A helical protein surface that mixes acids, bases and methionines poses a chemical problem: a binder must cover the greasy patches without leaving nearby charges short of partners. Such was the site on the target, a viral A-type inclusion protein from Spirosoma (possibly a single domain of it). All structures and outcomes here were computed, so every effect on binding is a prediction.

Target sequence: MKLTRNTLFSLSLLVAVSFACGSKKEDAKTEETATTADPVKQLEEQVMAQHDSSMNLMGDIAKLKKQVNAKAAGAATGKVLVDSLTTADDAMMNWMNQYNGDTLGKLDQAKALEYLNSQKKSIDAVQMRMKKSIADASQYVK

Starting antibody Fv: VH: EVQLVESGGGLVQPGGSLRLSCAASGFTIYSSRMHWVRQAPGKGLEWVGWIFPDIGLSDYADSVKGRFTISADTSKNTAYLQMNSLRAEDTAVYYCARLDARSAYWGQGTLVTVSS VL: DIQMTQSPSSLSASVGDRVTITCRASQDVYKMLAWYQQKPGKAPKLLIYSASSLQSGVPSRFSGSGSGTDFTLTISSLQPEDFATYYCQQNFFSPRTFGQGTKVEIK

Predicted complex (target, then binder):
């Protein structure tokens, strides 16, 4: 299975549709099974929440790259910080490229949870890398 | 239950200073992006700035940059907006907010009036 | 900085009307676009996040669409409680820019 930038954007769109379907199941929330018995949906929601919050950080990375370059004027410290920000951005793009929400419907519950737990750990690590690179660059430019 | 309570609004002369507080409960501001948004009487919403203590980042609208400073005291779970060199155009209701990618929580707002 | 332009700035409508409000970003903000409703004397209320996702507790007559630079909020059948001012906000770039607002008034 191969992910591309175009597939990744389609995957992000499918994730939004999945949350819309979750909203419809929310209309049936008078049924206890909808709120307590769907651990795959709950975990997928957590993974997508981390994806969305990490997208918020990509905008910060883009702005900080410009600010670091402007302050550093080519100095080595600035290059290290820009490289760290770039590596974090690439990690996020790589995570999005490899995530495959389409295959969740083809997996039994145990395999779906295993996949989502692995993806949750991966996106959490990516976000920590993004936050670290942002914090270091932020300290430099302030 | 998430709650945000602003305080510190009032009347101040042009060129004066004022400090607003935003007391948060039901979550920790350390791991949240905390925003200030203002609304002048009869006008639209204007984003003022934010602080994200976890990553040590803050940012400001051009209209307030250099005059306003956002800070956080995570031990008191409180964010602050320090407003210096106040101008008449800074007159507004000031909201603090936690604005996540998928949710939003707002305080009730506090009025700041800058008048001679 | 990103400019967010709403259209129209105001409109008059009757209960039952279909209302459409547009929002244009000066740069690509992907799907990182929120819609807020605000009534006089109240804090804004989030209606739509990520361009098209309906917030919990918001009636299904509200819907959002778009990506990139062009976004739309639709109210399929206007109700008396929907007379308010509506704001878009992009939350990809800093500053997190609001549109100037669209006031929806009873005709």
């Amino acid at each position: 299975m191969k992910l591309t930038r175009n597939t990744l954007f389609s995957l992000s769109l499918l994730v939004a549709v999945s949350f819309a379907c979750g909203s419809k199941k929310e209309d049936a929330k008078t049924e206890e099974t909808a709120t307590t018995a769907d651990p795959v949906k709950q975990l997928e929601e957590q993974v997508m929440a981390q994806h969305d919050s990490s997208m918020n950080l990509m905008g910060d990375i883009a702005k900080l790259k410009k600010q670091v370059n402007a302050k550093a004027a080519g100095a080595a410290t600035g290059k290290v910080l820009v490289d760290s920000l770039t590596t974090a951005d690439d990690a996020m793009m790589n995570w999005m490229n490899q995530y495959n929400g389409d295959t969740l419907g083809k997996l039994d519950q145990a395999k779906a949870l295993e996949y989502l737990n692995s993806q949750k750990k991966s996106i959490d690590a990516v976000q920590m890398r993004m936050k670290k690179s942002i914090a270091d660059a932020s300290q430099y430019v302030k | 239950e998430v709650q945000l309570v602003e305080s510190g609004g009032g009347l101040v002369q042009p060129g004066g200073s004022l400090r607003l507080s935003c007391a948060a409960s039901g979550f920790t501001i350390y791991s949240s992006r905390m925003h200030w948004v203002r609304q002048a009487p009869g006008k639209g919403l204007e984003w003022v700035g934010w602080i994200f203590p976890d990553i040590g980042l803050s940012d400001y609208a051009d209209s307030v940059k250099g005059r306003f400073t956002i800070s956080a005291d995570t031990s008191k779970n409180t964010a602050y907006l320090q407003m210096n060199s106040l101008r008449a155009e800074d007159t507004a209701v000031y909201y603090c907010a936690r604005l996540d990618a998928r949710s939003a929580y707002w305080g009730q707002g506090t009025l700041v009036t800058v008048s001679s | 900085d990103i400019q967010m332009t709403q259209s129209p700035s105001s409109l008059s409508a009757s209960v039952g009307d279909r209302v459409t409000i547009t929002c244009r970003a000066s740069q690509d903000v992907y799907k990182m676009l929120a819609w807020y409703q605000q009534k006089p004397g109240k804090a804004p209320k989030l209606l739509i996040y990520s361009a098209s996702s309906l917030q919990s507790g918001v009636p299904s007559r509200f819907s959002g669409s778009g990506s990139g630079t062009d976004f739309t909020l639709t109210i399929s059948s206007l109700q008396p409680e929907d007379f308010a001012t509506y704001y878009c906000q992009q939350n990809f770039f800093s500053p997190r820019t609001f549109g100037q607002g669209t006031k929806v008034e009873i005709k």

Numbering runs sequentially along each chain, rather than by an antibody scheme. Each round was compared with the current lead, initially the starting design, and only edits from an improved design were carried forward. Edits came in pairs, so neither partner can claim an outcome alone.

## Round 1: Light-chain 31 and 50

Light-chain Lys31 to Tyr (CDR-L1) and Ser50 to Asn (CDR-L2) gave a predicted gain, and both were kept. The lysine had made no lasting contact, whereas the tyrosine lay against target Arg5, His51 and Met55 and hydrogen-bonded to His51 and Asp52. The asparagine turned serine's slight touch on target Asp52 into a hydrogen bond. Tyrosine plausibly suited this mixed patch by offering both a ring and a hydroxyl.

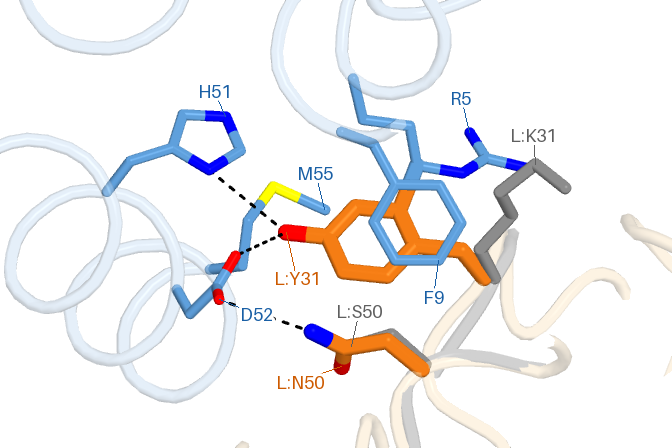
Light-chain Lys31 to Tyr and Ser50 to Asn near target His51, Asp52 and Met55, with old side chains gray, new ones orange and target residues blue. Dashes in these pictures mark polar contacts in a single prediction; some don't hold up in repeat predictions, and the text doesn't count them.

## Round 2: Heavy-chain 31 and 50

Heavy-chain Ser31 to Asp (CDR-H1) and Trp50 to Met (CDR-H2) produced a predicted gain and joined the current lead. The tryptophan had only grazed target Asp60, and neither new residue held a contact. Heavy-chain Lys65, in the framework, even moved near the like charge of target Lys63. The contacts did not explain this result.

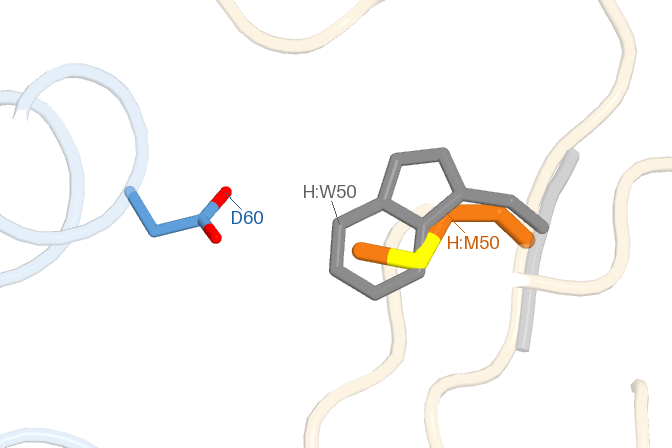
Heavy-chain Trp50 to Met beside target Asp60.

## Round 3: Heavy-chain 58 and light-chain 95

With heavy-chain Ser58 to Thr (CDR-H2) and light-chain Pro95 to Ser (CDR-L3) came a predicted gain, and both were retained. Neither new residue engaged the target, though the proline had brushed its Lys63. Removing proline can loosen a loop, and the binder did shift: light-chain Met32 settled against target Asp52, and light-chain Phe92 formed a backbone hydrogen bond with target Asn56. Light-chain Ser94 lost its bond to target Lys63, but heavy-chain Lys65 also withdrew from that like charge. The benefit was probably indirect.

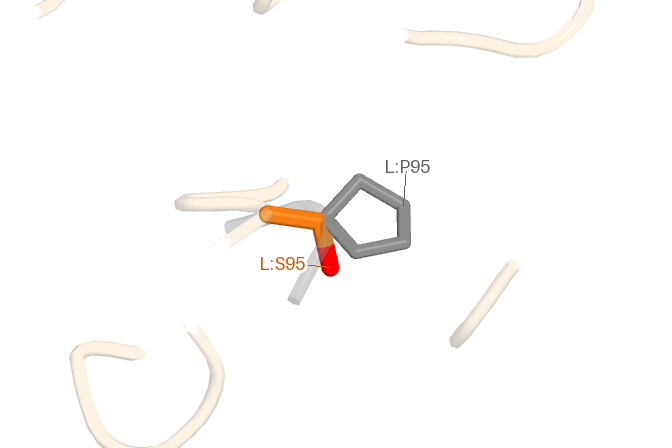
Light-chain Pro95 to Ser, with no target residue close enough to draw.

## Round 4: Heavy-chain 54 and light-chain 96

Heavy-chain Asp54 to Phe (CDR-H2) and light-chain Arg96 to Ile (CDR-L3) caused a large predicted loss. Phenylalanine still rested on target Lys131 but could not replace the aspartate's salt bridge, and isoleucine gave up the arginine's hydrogen bond to target Asn56. Nonpolar bulk was apparently a poor substitute for these polar links.

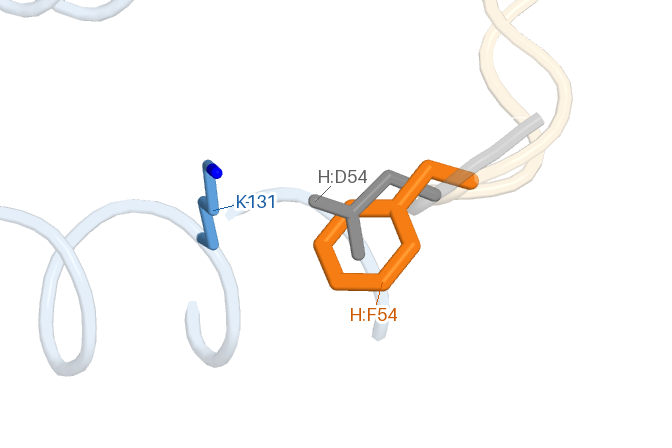
Heavy-chain Asp54 to Phe beside target Lys131.

## Round 5: Light-chain 31 and 96

Light-chain Tyr31 to Lys and Arg96 to Tyr led to a predicted loss. The restored lysine again found no stable partner, forfeiting the tyrosine's packing and hydrogen bonds around target His51, Asp52 and Met55. Light-chain Tyr96 only skimmed target Asn56, suggesting that arginine's flexible reach served that residue better.

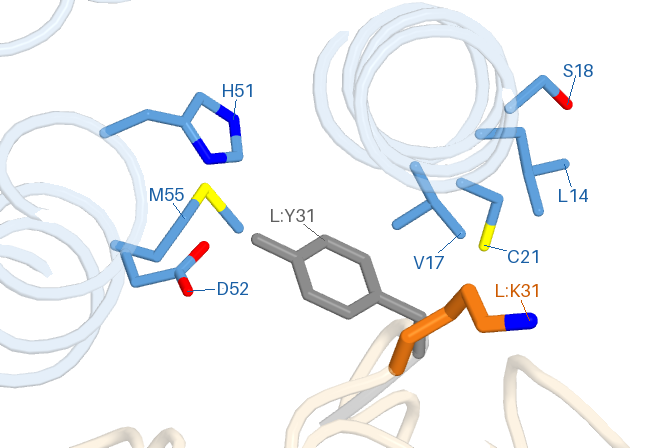
Light-chain Tyr31 to Lys near target His51, Asp52 and Met55.

## Round 6: Heavy-chain 57 and light-chain 32

A large predicted loss followed heavy-chain Leu57 to Ala (CDR-H2) and light-chain Met32 to His (CDR-L1). The leucine had leaned on target Asp60, and the methionine on target Asp52 and Met55. Shrinking one and making the other rigid and polar may have spoiled the fit, but the variant's placement was too uncertain to read new contacts.

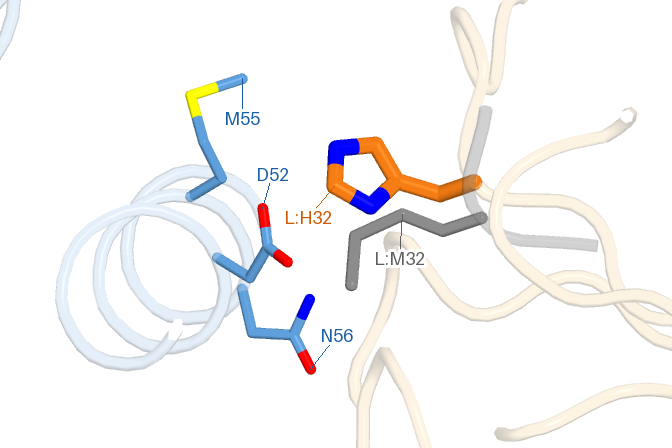
Light-chain Met32 to His near target Asp52, Met55 and Asn56.

## Round 7: Heavy-chain 59 and light-chain 92

Heavy-chain Asp59 to Trp (CDR-H2) and light-chain Phe92 to Glu (CDR-L3) brought a large predicted loss. Tryptophan traded the salt bridge with target Lys63 for packing on Asp60 and Ile134. Glutamate paired with target Arg5 but abandoned Met55 and Met58, whose greasy side chains presumably preferred a ring. As the binder moved, heavy-chain Arg33 also lost its salt bridge with target Asp60.

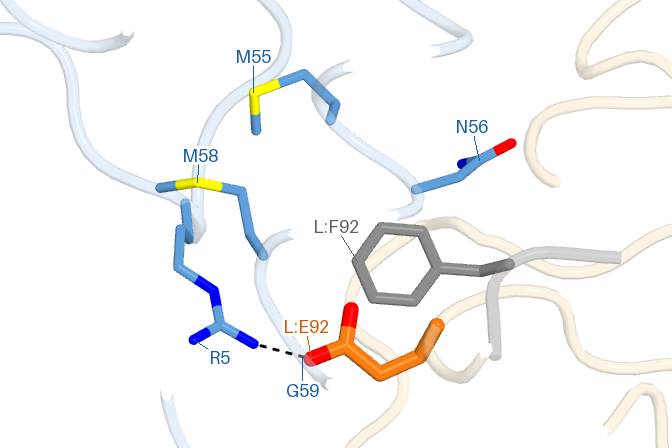
Light-chain Phe92 to Glu among target Arg5, Met55, Met58 and Gly59.

## Round 8: Heavy-chain 33 and light-chain 28

For heavy-chain Arg33 to His (CDR-H1) and light-chain Asp28 to Val (CDR-L1), the predicted loss was large. Histidine, shorter and usually neutral, touched target Asn56 but offered Asp60 only a hydrogen bond in place of a salt bridge. Light-chain position 28 had no regular contact before or after, making the missing charge pair the likelier cause.

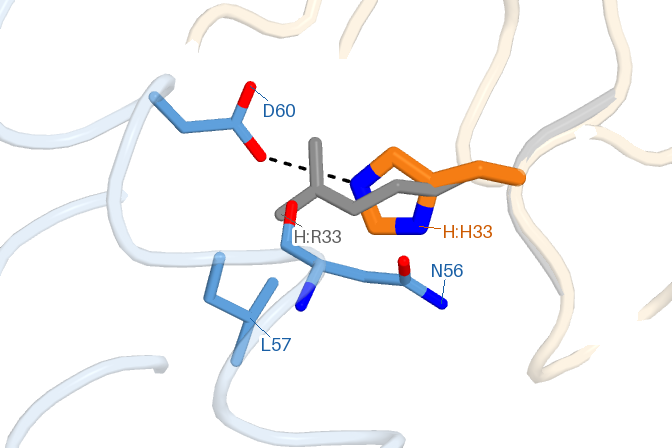
Heavy-chain Arg33 to His near target Asn56, Leu57 and Asp60.

## Round 9: Heavy-chain 33 and light-chain 30

Pairing heavy-chain Arg33 to His with light-chain Tyr30 to Phe (CDR-L1) yielded a large predicted loss. Phenylalanine covered target Met55 as tyrosine had, but histidine scarcely reached target Asp60. Light-chain Phe92 and Arg96 also lost their hydrogen bonds to target Asn56. Suspicion again fell on the broken salt bridge.

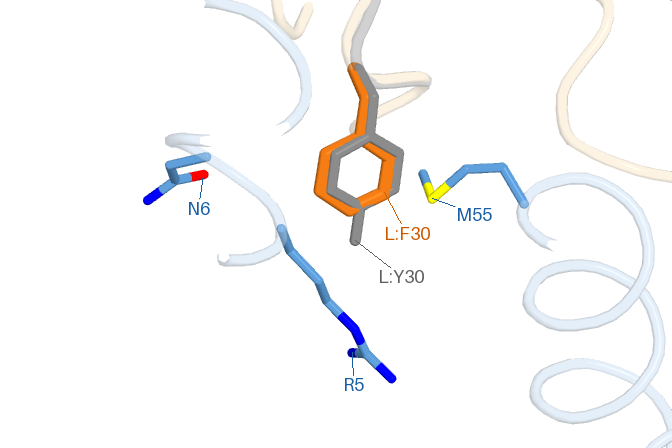
Light-chain Tyr30 to Phe near target Arg5, Asn6 and Met55.

## Round 10: Heavy-chain 52 and light-chain 28

Heavy-chain Phe52 to Tyr (CDR-H2) and light-chain Asp28 to Asn resulted in a predicted loss. The phenylalanine had lightly touched target Leu57 and Lys131; tyrosine hydrogen-bonded to Lys131, while the asparagine stayed unengaged. The binder shifted, and heavy-chain Arg102 left target Met48, which may have offset the new bond.

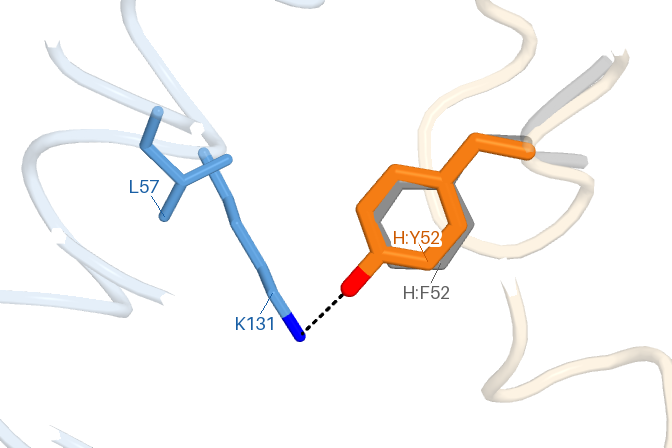
Heavy-chain Phe52 to Tyr near target Leu57 and Lys131.

## Round 11: Light-chain 91 and 93

Light-chain Asn91 to His and Phe93 to Tyr, both in CDR-L3, left predicted binding about level, so the current lead stood. Histidine preserved the backbone hydrogen bond to target Asn56, and tyrosine stayed on target Gly59 while also reaching Lys63. Both edits were probably tolerated because the existing contacts survived.

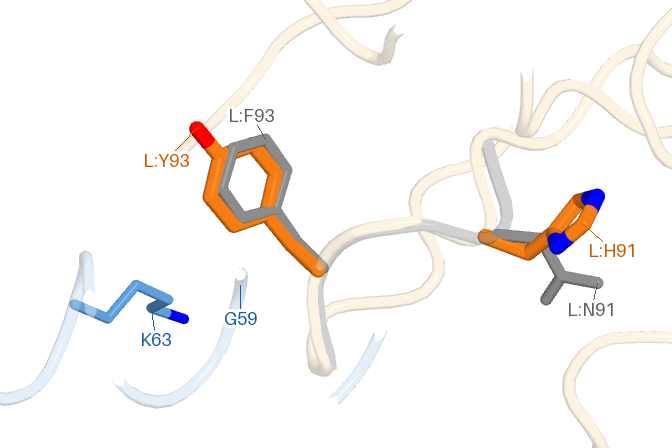
Light-chain Asn91 to His and Phe93 to Tyr near target Gly59 and Lys63.

## Round 12: Heavy-chain 57 and light-chain 94

Heavy-chain Leu57 to Ile and light-chain Ser94 to Tyr (CDR-L3) incurred a large predicted loss. Isoleucine kept target Asp60 and added Ile134. Where serine had hardly met target Asp60, tyrosine pressed on Asp60 and Lys63 and hydrogen-bonded to Gln67. Yet the binder shifted, breaking light-chain contacts between Met32 and target Asp52 and between Phe92 and target Asn56. The new contacts may have come at the expense of the overall fit.

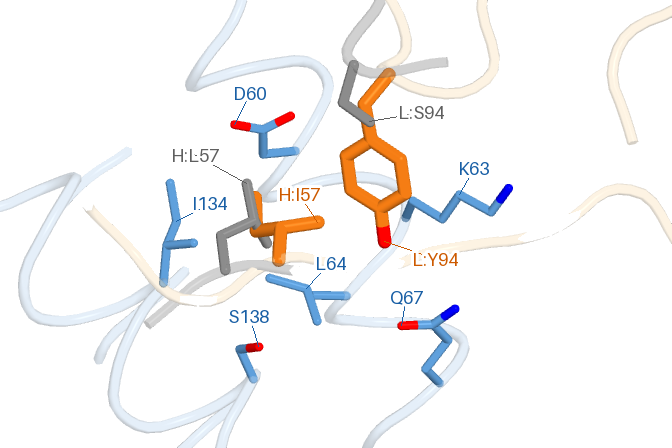
Heavy-chain Leu57 to Ile and light-chain Ser94 to Tyr near target Asp60, Lys63, Gln67 and Ile134.

## Round 13: Heavy-chain 52 and 59

The outcome of heavy-chain Phe52 to His and Asp59 to Glu was a predicted loss. Histidine gave up the ring's faint contacts with target Leu57 and Lys131, and heavy-chain Asp54 stopped packing against Lys131. Glutamate retained the salt bridge with target Lys63 and added packing there. These modest changes offered no clear explanation.

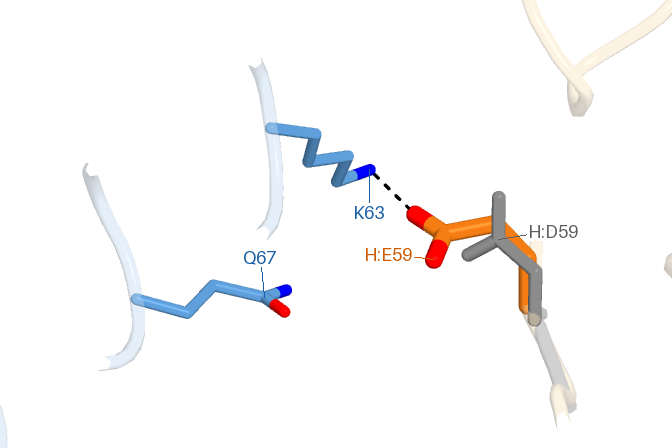
Heavy-chain Asp59 to Glu near target Lys63 and Gln67.

## Round 14: Heavy-chain 55 and 102

Heavy-chain Ile55 to Trp (CDR-H2) and Arg102 to Tyr (CDR-H3) drew a large predicted loss. Tryptophan stayed on target Lys131 but lost Ile134, and neighboring heavy-chain Asp54 lost its salt bridge, perhaps through crowding. Arginine had lain along target Met48 and paired with Asp52; uncharged tyrosine merely brushed Asp52.

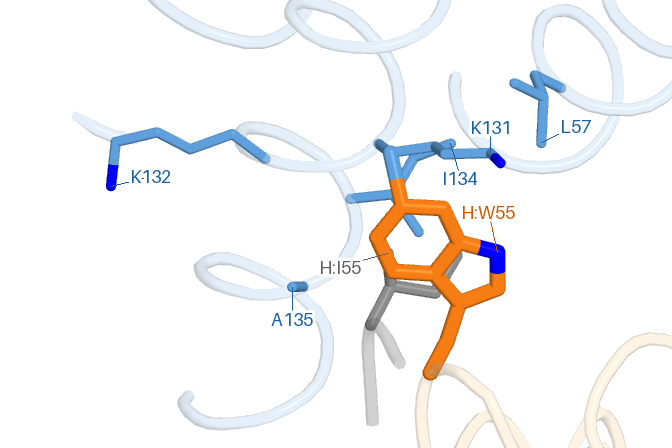
Heavy-chain Ile55 to Trp near target Leu57, Lys131 and Ile134.

## Round 15: Heavy-chain 59 and 102

Heavy-chain Asp59 to Lys and Arg102 to Asp ended in a large predicted loss. The original residues had formed salt bridges with target Lys63 and Asp52, respectively. Reversing their charges would be expected to turn attraction into repulsion, though no reliable placement emerged to show it.

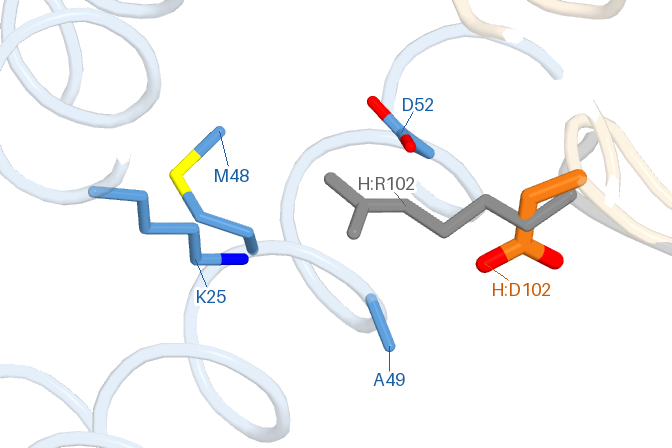
Heavy-chain Arg102 to Asp, laid onto the current lead's pose near target Met48, Ala49 and Asp52.

## Round 16: Heavy-chain 33 and 54

Heavy-chain Arg33 to Ser and Asp54 to Leu registered a large predicted loss. Serine fell short of target Asp60, and leucine touched target Lys131 without answering its charge. As with earlier edits at these positions, the missing salt bridges were the probable cause.

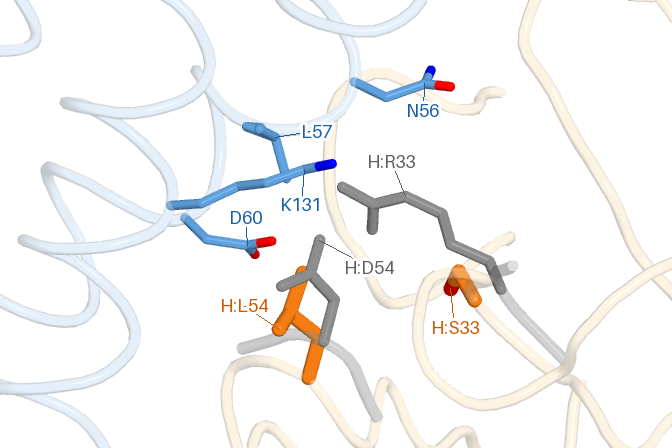
Heavy-chain Arg33 to Ser and Asp54 to Leu near target Asp60 and Lys131.

## What the predictions favor

The best design came from round 3, with a large predicted gain over the start and a confidently modeled interface. It carried heavy-chain Asp31, Met50 and Thr58 and light-chain Tyr31, Asn50 and Ser95.

Final sequence: VH: EVQLVESGGGLVQPGGSLRLSCAASGFTIYDSRMHWVRQAPGKGLEWVGMIFPDIGLTDYADSVKGRFTISADTSKNTAYLQMNSLRAEDTAVYYCARLDARSAYWGQGTLVTVSS VL: DIQMTQSPSSLSASVGDRVTITCRASQDVYYMLAWYQQKPGKAPKLLIYNASSLQSGVPSRFSGSGSGTDFTLTISSLQPEDFATYYCQQNFFSSRTFGQGTKVEIK

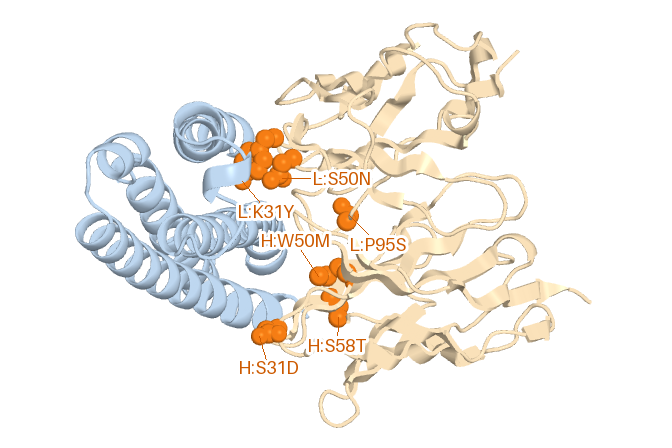
The final complex, with the target pale blue, the binder pale orange and side chains that differ from the start as orange spheres.

The predictions favor a heavy chain that matches the target's charges: Arg33 for target Asp60, Arg102 for target Asp52, Asp54 for target Lys131 and Asp59 for target Lys63. Compact hydrophobic residues at heavy-chain 55 and 57 supply packing alongside.

On the light chain, they favor aromatic or greasy side chains at 30, 31, 32 and 92 around target Met55, and a ring at 93 over target Gly59. Hydrogen bonds complete the fit, from light-chain Tyr31 to target His51 and Asp52, light-chain Asn50 to target Asp52, and light-chain Arg96 to target Asn56.

With the caution that no edit was tested alone, they argue against neutralizing or reversing the paired charges, putting an acid at light-chain 92, or adding bulky rings at heavy-chain 55 or light-chain 94. A new contact seems of little value here if it unseats those already in place.